The target is the C-terminal part of TonB from Sphingomonas.

Target sequence: MSSLAALLLIQATPLAPVPPPSAVALDLARMPPLPWRTPPRVPGDAAYFLAREVAAGRCPLLRPPVALEFAVLVQDGAVRAVKPLAIDCVTVEQYGAGIISTLARKNLRRTAAGWYRARLVVPAPR

Starting minibinder: DEDEEEEEEFSFAEIFEKVWNKLEDPIEKYREYTGDPSDYKEYVYDVLNDGWFEEMDKLLEEEEE

Co-folded model of the target and the binder:
Amino acid sequence: MSSLAALLLIQATPLAPVPPPSAVALDLARMPPLPWRTPPRVPGDAAYFLAREVAAGRCPLLRPPVALEFAVLVQDGAVRAVKPLAIDCVTVEQYGAGIISTLARKNLRRTAAGWYRARLVVPAPR
Amino acid sequence: DEDEEEEEEFSFAEIFEKVWNKLEDPIEKYREYTGDPSDYKEYVYDVLNDGWFEEMDKLLEEEEE
């Protein structure tokens, strides 16, 4: 009648550089650039998407060109998180985060675990 | 001049809308969330990431017979 669950607590290992706390308080200048194998190109419909979001009133302060910036967590050679820098427009923030995670699929050079910065610029309409 | 493109670009806006609509009212869930706003954004990112991979895998299946 002994039921001891032996919980072996793994001691905290030394951690990578301090992760950013939130999209609002990102310190991207301290992060190395994400090491792309093939540099990303801005999607052809990005200017259209931004214009729609502005016209719908969801992004009232955005004016192209808009720099979208991200903190990207890499672990085991893969993207584990993408945190967009807040620009007061959740839809465009998440649209950009989705693009970053997609374009990074199997597209990073060998990378140490940690936080990296990435950037996309949505151009003015032609 | 000739333009040579490796592949045609996907319509990321259309993919975003499909994936975004899988989230049940993400704006309302964001307003209900009382924790750190970055935690909710990570939740939205996880759902978007899974949805992005699903839609991208469908588009890439055109390589099969």
């Amino acid at each position: 009648m002994s039921s001891l669950a032996a919980l072996l607590l793994i001691q905290a290992t030394p951690l990578a550089p301090v992760p950013p706390p939130s999209a609002v308080a990102l310190d991207l200048a301290r992060m190395p650039p994400l090491p792309w194998r093939t540099p990303p190109r801005v999607p052809g419909d990005a200017a259209y998407f931004l214009a729609r979001e502005v016209a719908a009133g969801r992004c009232p302060l955005l004016r192209p060109p808009v720099a979208l910036e991200f903190a990207v967590l890499v672990q085991d050679g893969a993207v584990r998180a993408v945190k967009p820098l807040a620009i007061d427009c959740v839809t465009v923030e998440q649209y950009g985060a989705g693009i970053i995670s997609t374009l990074a699929r199997k597209n990073l050079r060998r990378t140490a675990a940690g936080w990296y910065r990435a950037r996309l610029v949505v151009p003015a309409p032609r | 001049d000739e333009d040579e493109e490796e592949e045609e670009e996907f319509s990321f806006a259309e993919i975003f809308e499909k994936v975004w609509n899988k989230l049940e009212d993400p704006i309302e869930k964001y307003r209900e969330y009382t924790g750190d706003p970055s935690d909710y954004k990570e939740y939205v990112y996880d759902v978007l990431n899974d949805g992005w991979f699903e839609e991208m895998d469908k588009l890439l299946e055109e390589e099969e017979e």

None of these binders has been made or tested, so every structure and outcome is a computed prediction.

## Variant 1

The starting design, the first reference, has no reliable pose and so no contacts to assign. What happens with glutamine in place of its Glu9 and valine in place of Ser11, both in a loop, plus methionine in place of Phe16 in the first helix?

The modelled interface deteriorates. The pose remains uncertain, leaving no contacts to explain why.

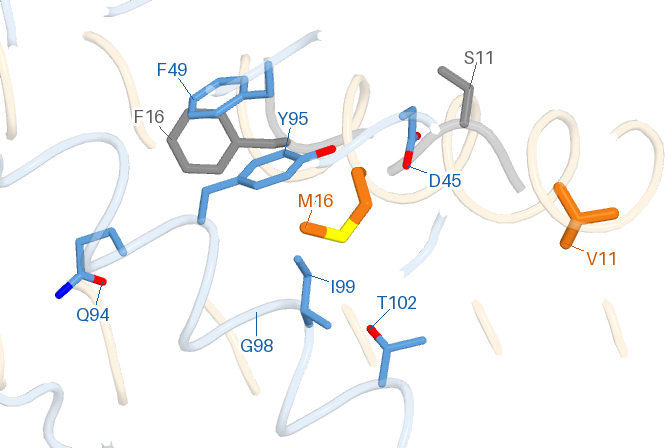
The binder's Met16 and Val11 edits with target Asp45, Phe49 and Tyr95, showing old side chains in gray, new ones in orange and target residues in blue. The close-ups each come from a single predicted structure, whose polar contacts are dashed; the description keeps to bonds found in a majority of the models.

## Variant 2

What about isoleucine in place of Leu48 and glutamate in place of Phe53, second-helix residues with no established contacts?

The modelled interface improves, and this becomes the reference. Ile48 rests against target Gln94, while Glu53 forms a hydrogen bond with target Ser101 and a salt bridge with target Arg105. Packing and charge pairing may both help settle the pose.

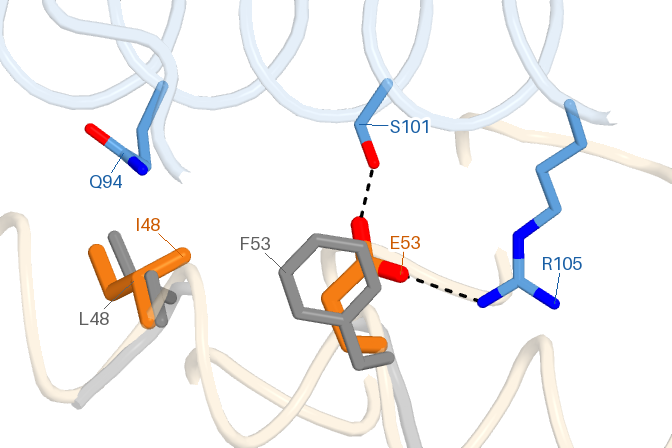
The binder's Ile48 and Glu53 edits with target Gln94, Ser101 and Arg105.

## Variant 3

The binder's Ile48 lies against target Gln94. How does asparagine fare in its place?

The modelled interface deteriorates sharply, and no reliable pose remains. Although Gln94 is polar, its methylene groups offer a packing surface that probably suits isoleucine better than a short amide.

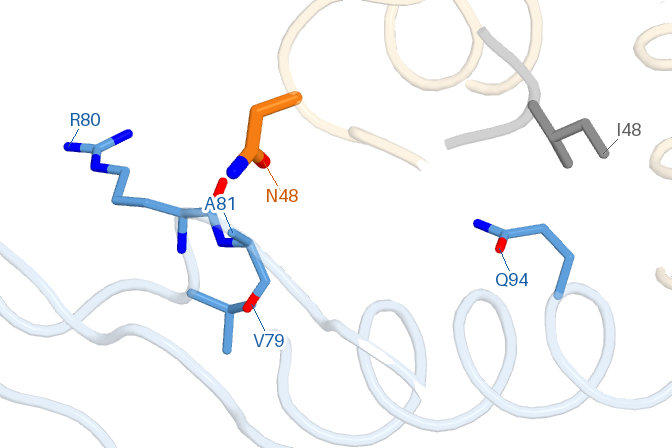
The binder's Asn48 edit with target Ala81 and Gln94.

## Variant 4

In the first helix, Trp20 touches target Thr91; in the second, Asp57 pairs with target Arg105. What follows from glutamine in place of Trp20 and tyrosine in place of Asp57?

There is a large deterioration in the modelled interface, whose pose becomes uncertain. A broad ring and a complementary charge disappear together, and either could matter.

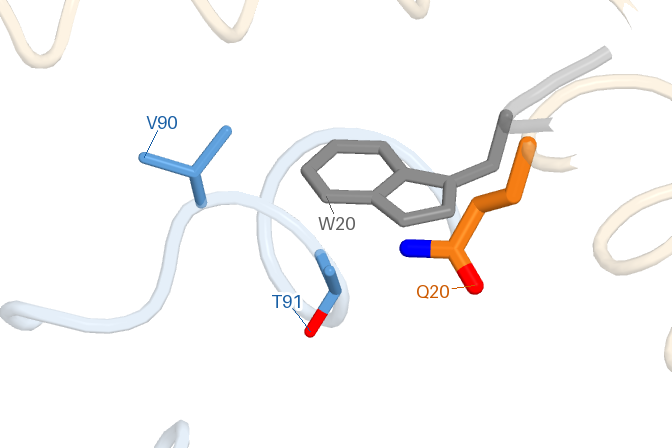
The binder's Gln20 edit with target Val90 and Thr91.

## Variant 5

The binder's Phe12 nestles among target Pro43, Tyr95, Ile99 and Thr102, its backbone hydrogen-bonded to target Asp45. Its Phe16 meets target Phe49, Thr91, Gln94 and Tyr95. What do leucine in place of Phe12 and isoleucine in place of Phe16 do?

The modelled interface deteriorates, with no dependable pose. Both replacements are hydrophobic, but one or both may be too small to cover what the rings covered.

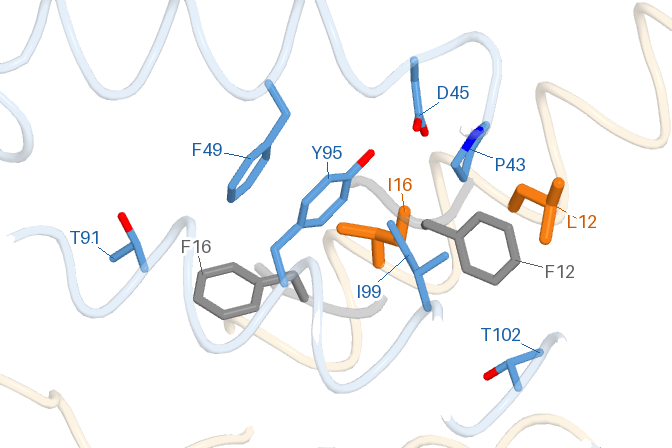
The binder's Leu12 and Ile16 edits with target Phe49, Tyr95 and Ile99.

## Variant 6

Asp46, in the binder's second helix, has no lasting target contact. Does glutamine in its place matter?

The modelled interface is about as good as before, and the reference stays. Gln46 also finds no partner, which may explain the tolerance, though the pose shifts and binder Tyr45 loses its backbone hydrogen bond to target Gln94.

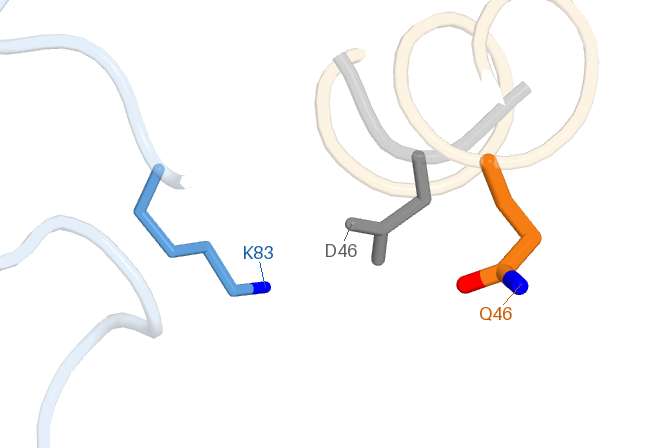
The binder's Gln46 edit with target Lys83.

## Variant 7

The binder's Tyr45 leans on target Pro84, Val90 and Gln94, with hydrogen bonds to Glu93 and, through its backbone, to Gln94. What is the effect of aspartate in place of Tyr45?

The modelled interface improves, giving a new reference. Binder Asp45 hydrogen-bonds to target Gln94, and the pose shifts. The binder's Lys41 and Asn49 now bond to the backbone of target Pro84 and Val82 respectively, and its Val44 reaches Gln94, while its Trp52 loses contacts with target Gly98, Ile99 and Thr102. Removing the ring may let the second helix settle against the target's strand.

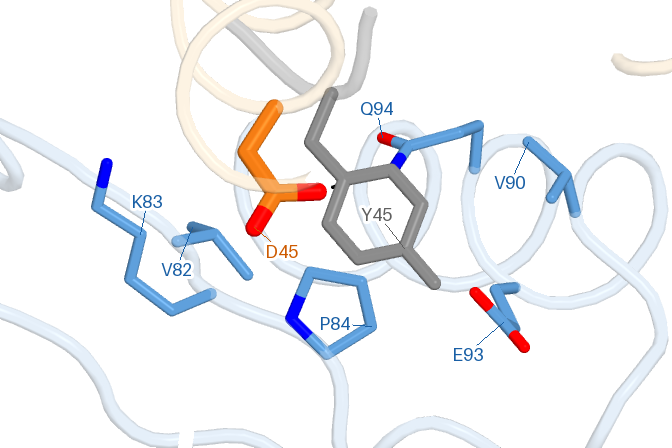
The binder's Asp45 edit with target Val82, Pro84 and Gln94.

## Variant 8

In the binder's first helix, Ala13 touches target Phe49 and Tyr33 has no regular partner; Ile48 still meets target Gln94. What comes of aspartate in place of Ala13, leucine in place of Tyr33 and lysine in place of Ile48?

The modelled interface deteriorates greatly and loses its defined pose. Charges at two nonpolar contacts are the likely cause, though their effects cannot be separated.

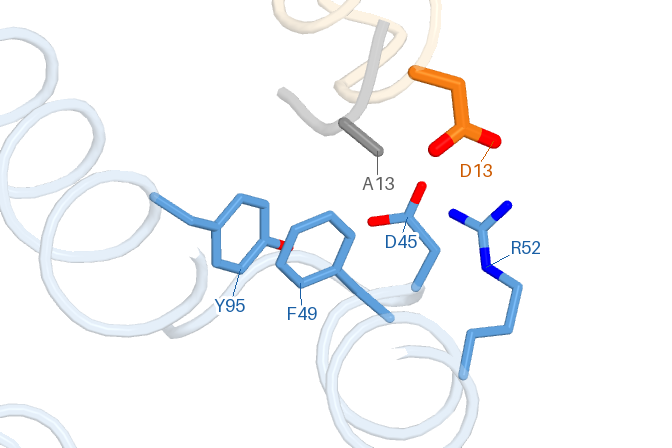
The binder's Asp13 edit with target Asp45 and Phe49.

## Variant 9

The binder's Phe12 occupies the patch around target Ile99, its Lys29 has no steady partner, and its Glu42 only grazes target Lys83. How does it fare with tryptophan in place of Phe12 and tyrosine in place of both Lys29 and Glu42?

A steep deterioration leaves the modelled interface without a trustworthy pose. Tryptophan may be too bulky for the patch, but the tyrosines could contribute.

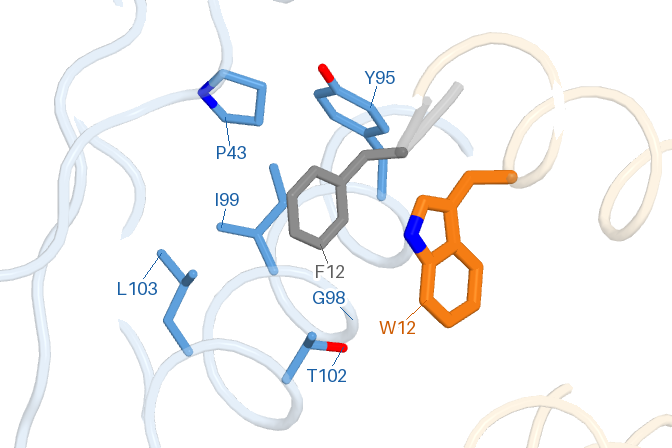
The binder's Trp12 edit with target Pro43, Tyr95 and Ile99.

## Variant 10

The binder's Phe16 sits against target Phe49, Thr91, Gln94 and Tyr95, and its Asp57 pairs with target Arg105. What results from tyrosine in place of Phe16 and serine in place of Asp57?

The modelled interface deteriorates severely, and the pose is again unresolved. Burying a hydroxyl, losing the salt bridge, or both could be responsible.

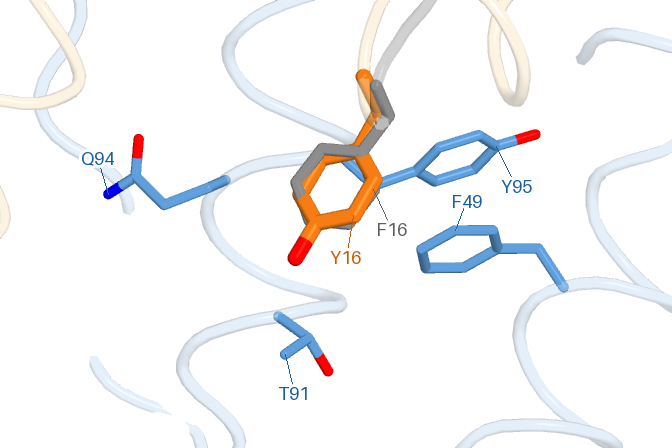
The binder's Tyr16 edit with target Phe49, Thr91, Gln94 and Tyr95.

## Variant 11

The binder's Asn49 touches target Ala81 and Val82, bonding to the latter's backbone, while its Glu32 and Tyr33 make no lasting contact. What about leucine in place of Glu32, aspartate in place of Tyr33 and phenylalanine in place of Asn49?

The modelled interface improves, and all these edits enter the reference. Binder Phe49 spreads across target Val79, Arg80, Ala81, Val82 and Ser101, and in the shifted pose binder Glu53 regains its salt bridge to target Arg105. Leu32 and Asp33 find no partners, so the ring's broad packing is the likeliest contributor, though it is not tried alone.

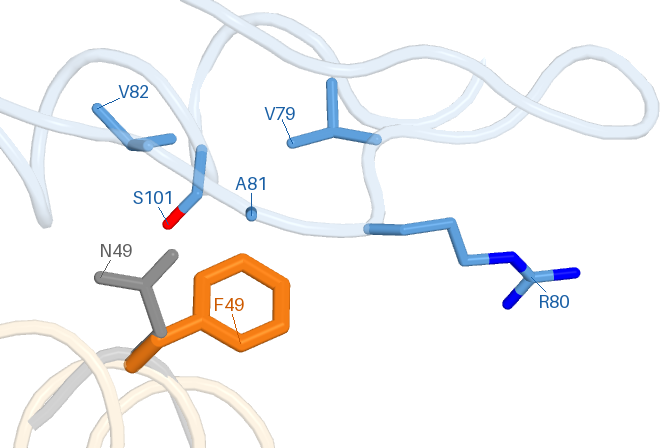
The binder's Phe49 edit with target Val79, Arg80, Ala81, Val82 and Ser101.

## Variant 12

In the second helix, Lys41 touches target Ala86 and bonds to the backbone of target Pro84, while Asp57 pairs with target Arg105. What do proline in place of Lys41 and asparagine in place of Asp57 bring?

They make the modelled interface deteriorate. Pro41 has no stable contact, Asn57 offers Arg105 only a hydrogen bond, and binder Leu60 loses touch with that arginine. The contacts at both ends of the helix probably weaken.

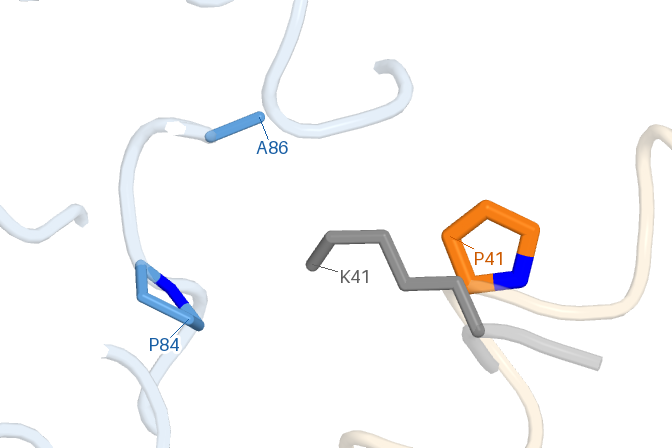
The binder's Pro41 edit with target Pro84 and Ala86.

## Variant 13

Trp52, in the binder's second helix, lies over target Gly98 and hydrogen-bonds to the backbone of target Gln94. What happens with phenylalanine in its place?

The modelled interface holds roughly level, and the reference keeps tryptophan. Phe52 still covers Gly98, and binder Phe12 gains contact with target Leu103. A flat ring over the glycine seems to matter more than the lost bond.

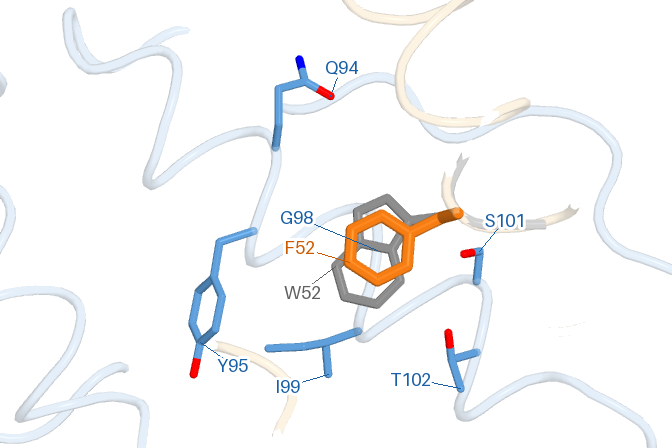
The binder's Phe52 edit with target Gln94 and Gly98.

## Variant 14

The binder's Phe12 fills the patch at target Ile99, its Phe49 covers target Val79 to Val82 and Ser101, and its Glu53 pairs with target Arg105. What follows from tyrosine in place of Phe12, leucine in place of Phe49 and arginine in place of Glu53?

The modelled interface changes little, so none is kept. Tyr12 preserves the old contacts, Leu49 retains only target Ala81 and Val82, and Arg53 bonds to the backbone of target Val79. That bond may offset the lost packing and salt bridge.

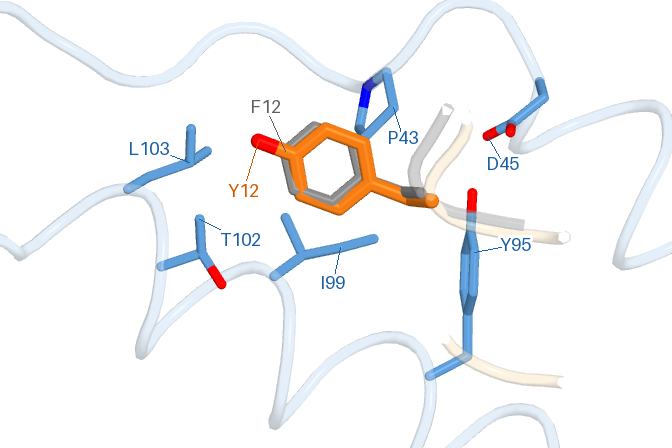
The binder's Tyr12 edit with target Pro43, Tyr95, Ile99 and Thr102.

## Variant 15

The binder's loop residue Asp3 has no steady partner, its Ala13 backbone bonds to target Asp45, and its Trp20 rests on target Val90 and Thr91. What about glutamate in place of Asp3, proline in place of Ala13 and methionine in place of Trp20?

The modelled interface deteriorates markedly, and the pose moves. Neither Glu3 nor Met20 holds a contact. Pro13 touches target Asp45, Phe49 and Tyr95 but lacks the amide hydrogen for the backbone bond. That loss and the missing ring are both plausible causes.

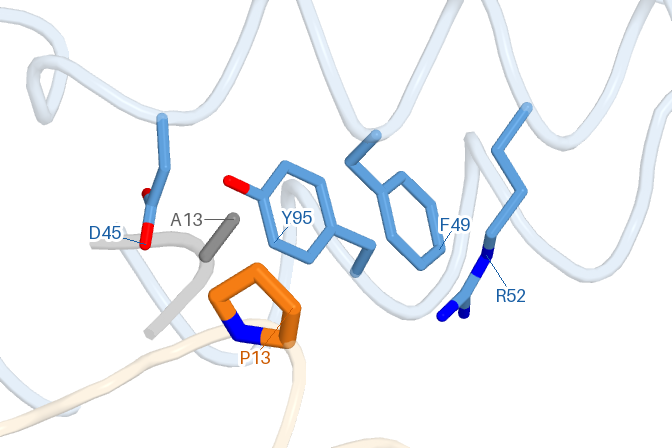
The binder's Pro13 edit with target Asp45, Phe49 and Tyr95.

## Variant 16

Met56, in the binder's second helix, touches target Thr102. How does isoleucine do in its place?

With this edit the modelled interface improves, and the variant becomes the reference. Ile56 meets both Thr102 and target Arg105; binder Phe12 gains target Leu103, and binder Ala13 gains target Phe49. The stiffer, branched side chain may seat both helices more snugly.

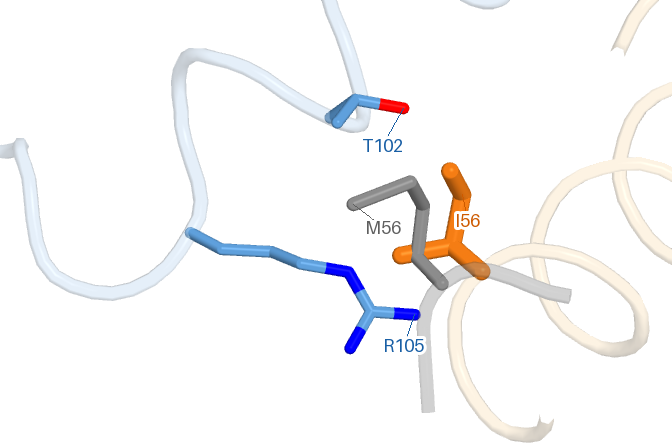
The binder's Ile56 edit with target Thr102 and Arg105.

## Variant 17

Pro37, at the start of the binder's second helix, touches target Val18. What does lysine in its place do?

The modelled interface deteriorates. Lys37 makes no lasting contact, although binder Asp45 now touches target Pro84. Proline's compact nonpolar ring probably suits the valine better and may help start the helix.

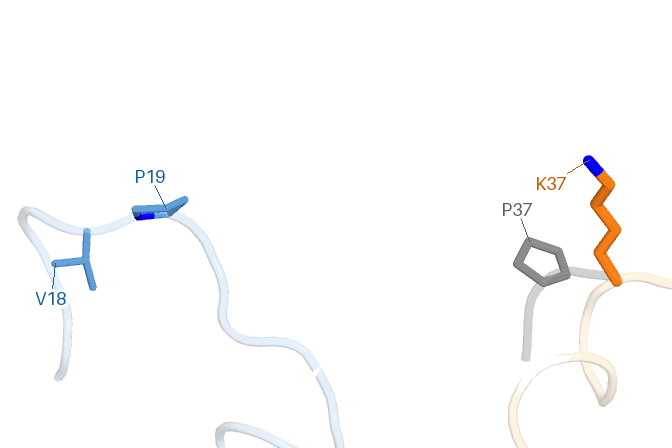
The binder's Lys37 edit with target Val18 and Pro19.

## Variant 18

The binder's Ala13 touches target Phe49 and bonds through its backbone to target Asp45. What is the effect of proline in its place as the only edit?

The modelled interface deteriorates heavily. Pro13 merely brushes target Asp45, binder Ser11 and Phe12 lose their bonds to it, and Phe12 leaves target Leu103. The shifted pose adds a salt bridge from binder Lys41 to target Glu93, which does not compensate. Proline alone thus suffices for a large loss, probably by disrupting the hydrogen bonds between this helix's start and the aspartate.

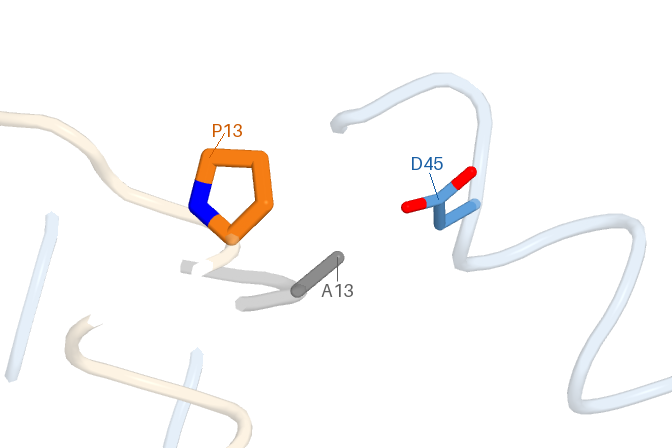
The binder's Pro13 edit with target Asp45.

## Variant 19

The binder's Glu17 forms a salt bridge with target Arg52, and its Ser38 skims target Pro21. What comes of tyrosine in place of Glu17 and glutamate in place of Ser38?

The modelled interface is essentially unchanged, and the reference stands. Tyr17 lies against target Phe49, Arg52 and Glu53, hydrogen-bonding to the last, while Glu38 has no partner. Binder Trp52 trades its contacts with target Gln94 and Tyr95 for bonds to Gly98 and Thr102. Tyrosine's contacts may make up for the salt bridge.

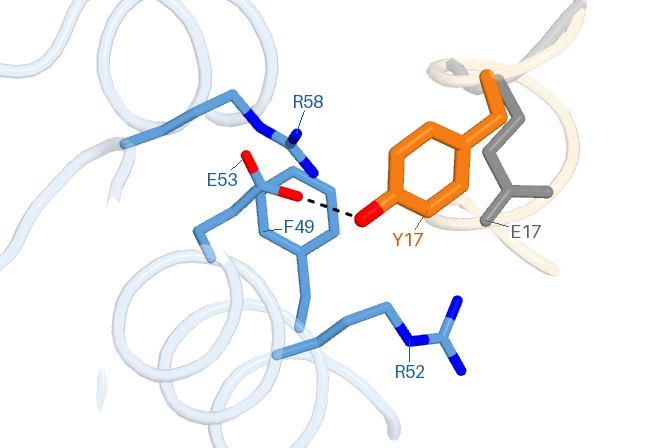
The binder's Tyr17 edit with target Phe49, Arg52 and Glu53.

## What the predictions favor

The best design is variant 16, whose modelled interface is confident and greatly improved over the start. It carries Leu32, Asp33, Asp45, Ile48, Phe49, Glu53 and Ile56.

Final sequence: DEDEEEEEEFSFAEIFEKVWNKLEDPIEKYRLDTGDPSDYKEYVDDVIFDGWEEEIDKLLEEEEE

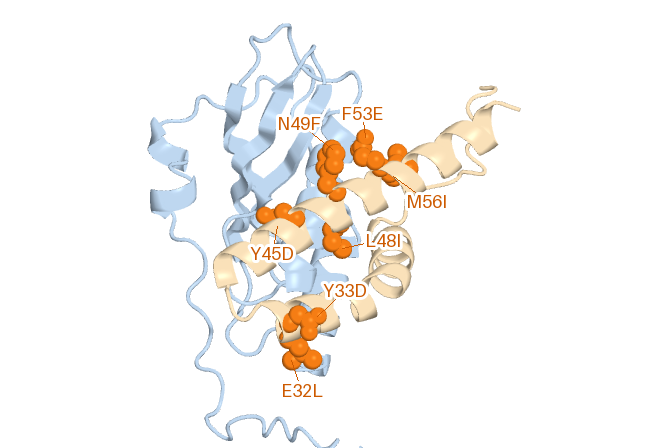
The whole final complex, with the target pale blue, the binder pale orange and side chains that differ from the start as orange spheres.

The predictions favor nonpolar cover along the target helix from Val90 to Leu103. The binder's first helix supplies Phe12, Phe16 and Trp20, with tyrosine apparently tolerated at 12. Its second supplies isoleucines at 48 and 56 and an aromatic ring at 52 over target Gly98. Binder Phe49 covers the neighboring strand, although leucine passes in one combination, and binder position 45 does better with aspartate than tyrosine.

At the edges, the models favor Ser11 and the backbone of binder residues 12 and 13 bonding to target Asp45, Pro37 against target Val18, Lys41 reaching the backbone of target Pro84, and Asp57 pairing with target Arg105. The salt bridges from binder Glu17 and Glu53 appear replaceable.

The clearest edits to avoid in the binder are proline at 13, asparagine at 48 and lysine at 37. Replacing Phe16, Trp20, Lys41 or Asp57, putting leucine or tryptophan at 12, or adding charge at 13 or 48 also looks unfavorable, but that evidence comes only from combined edits.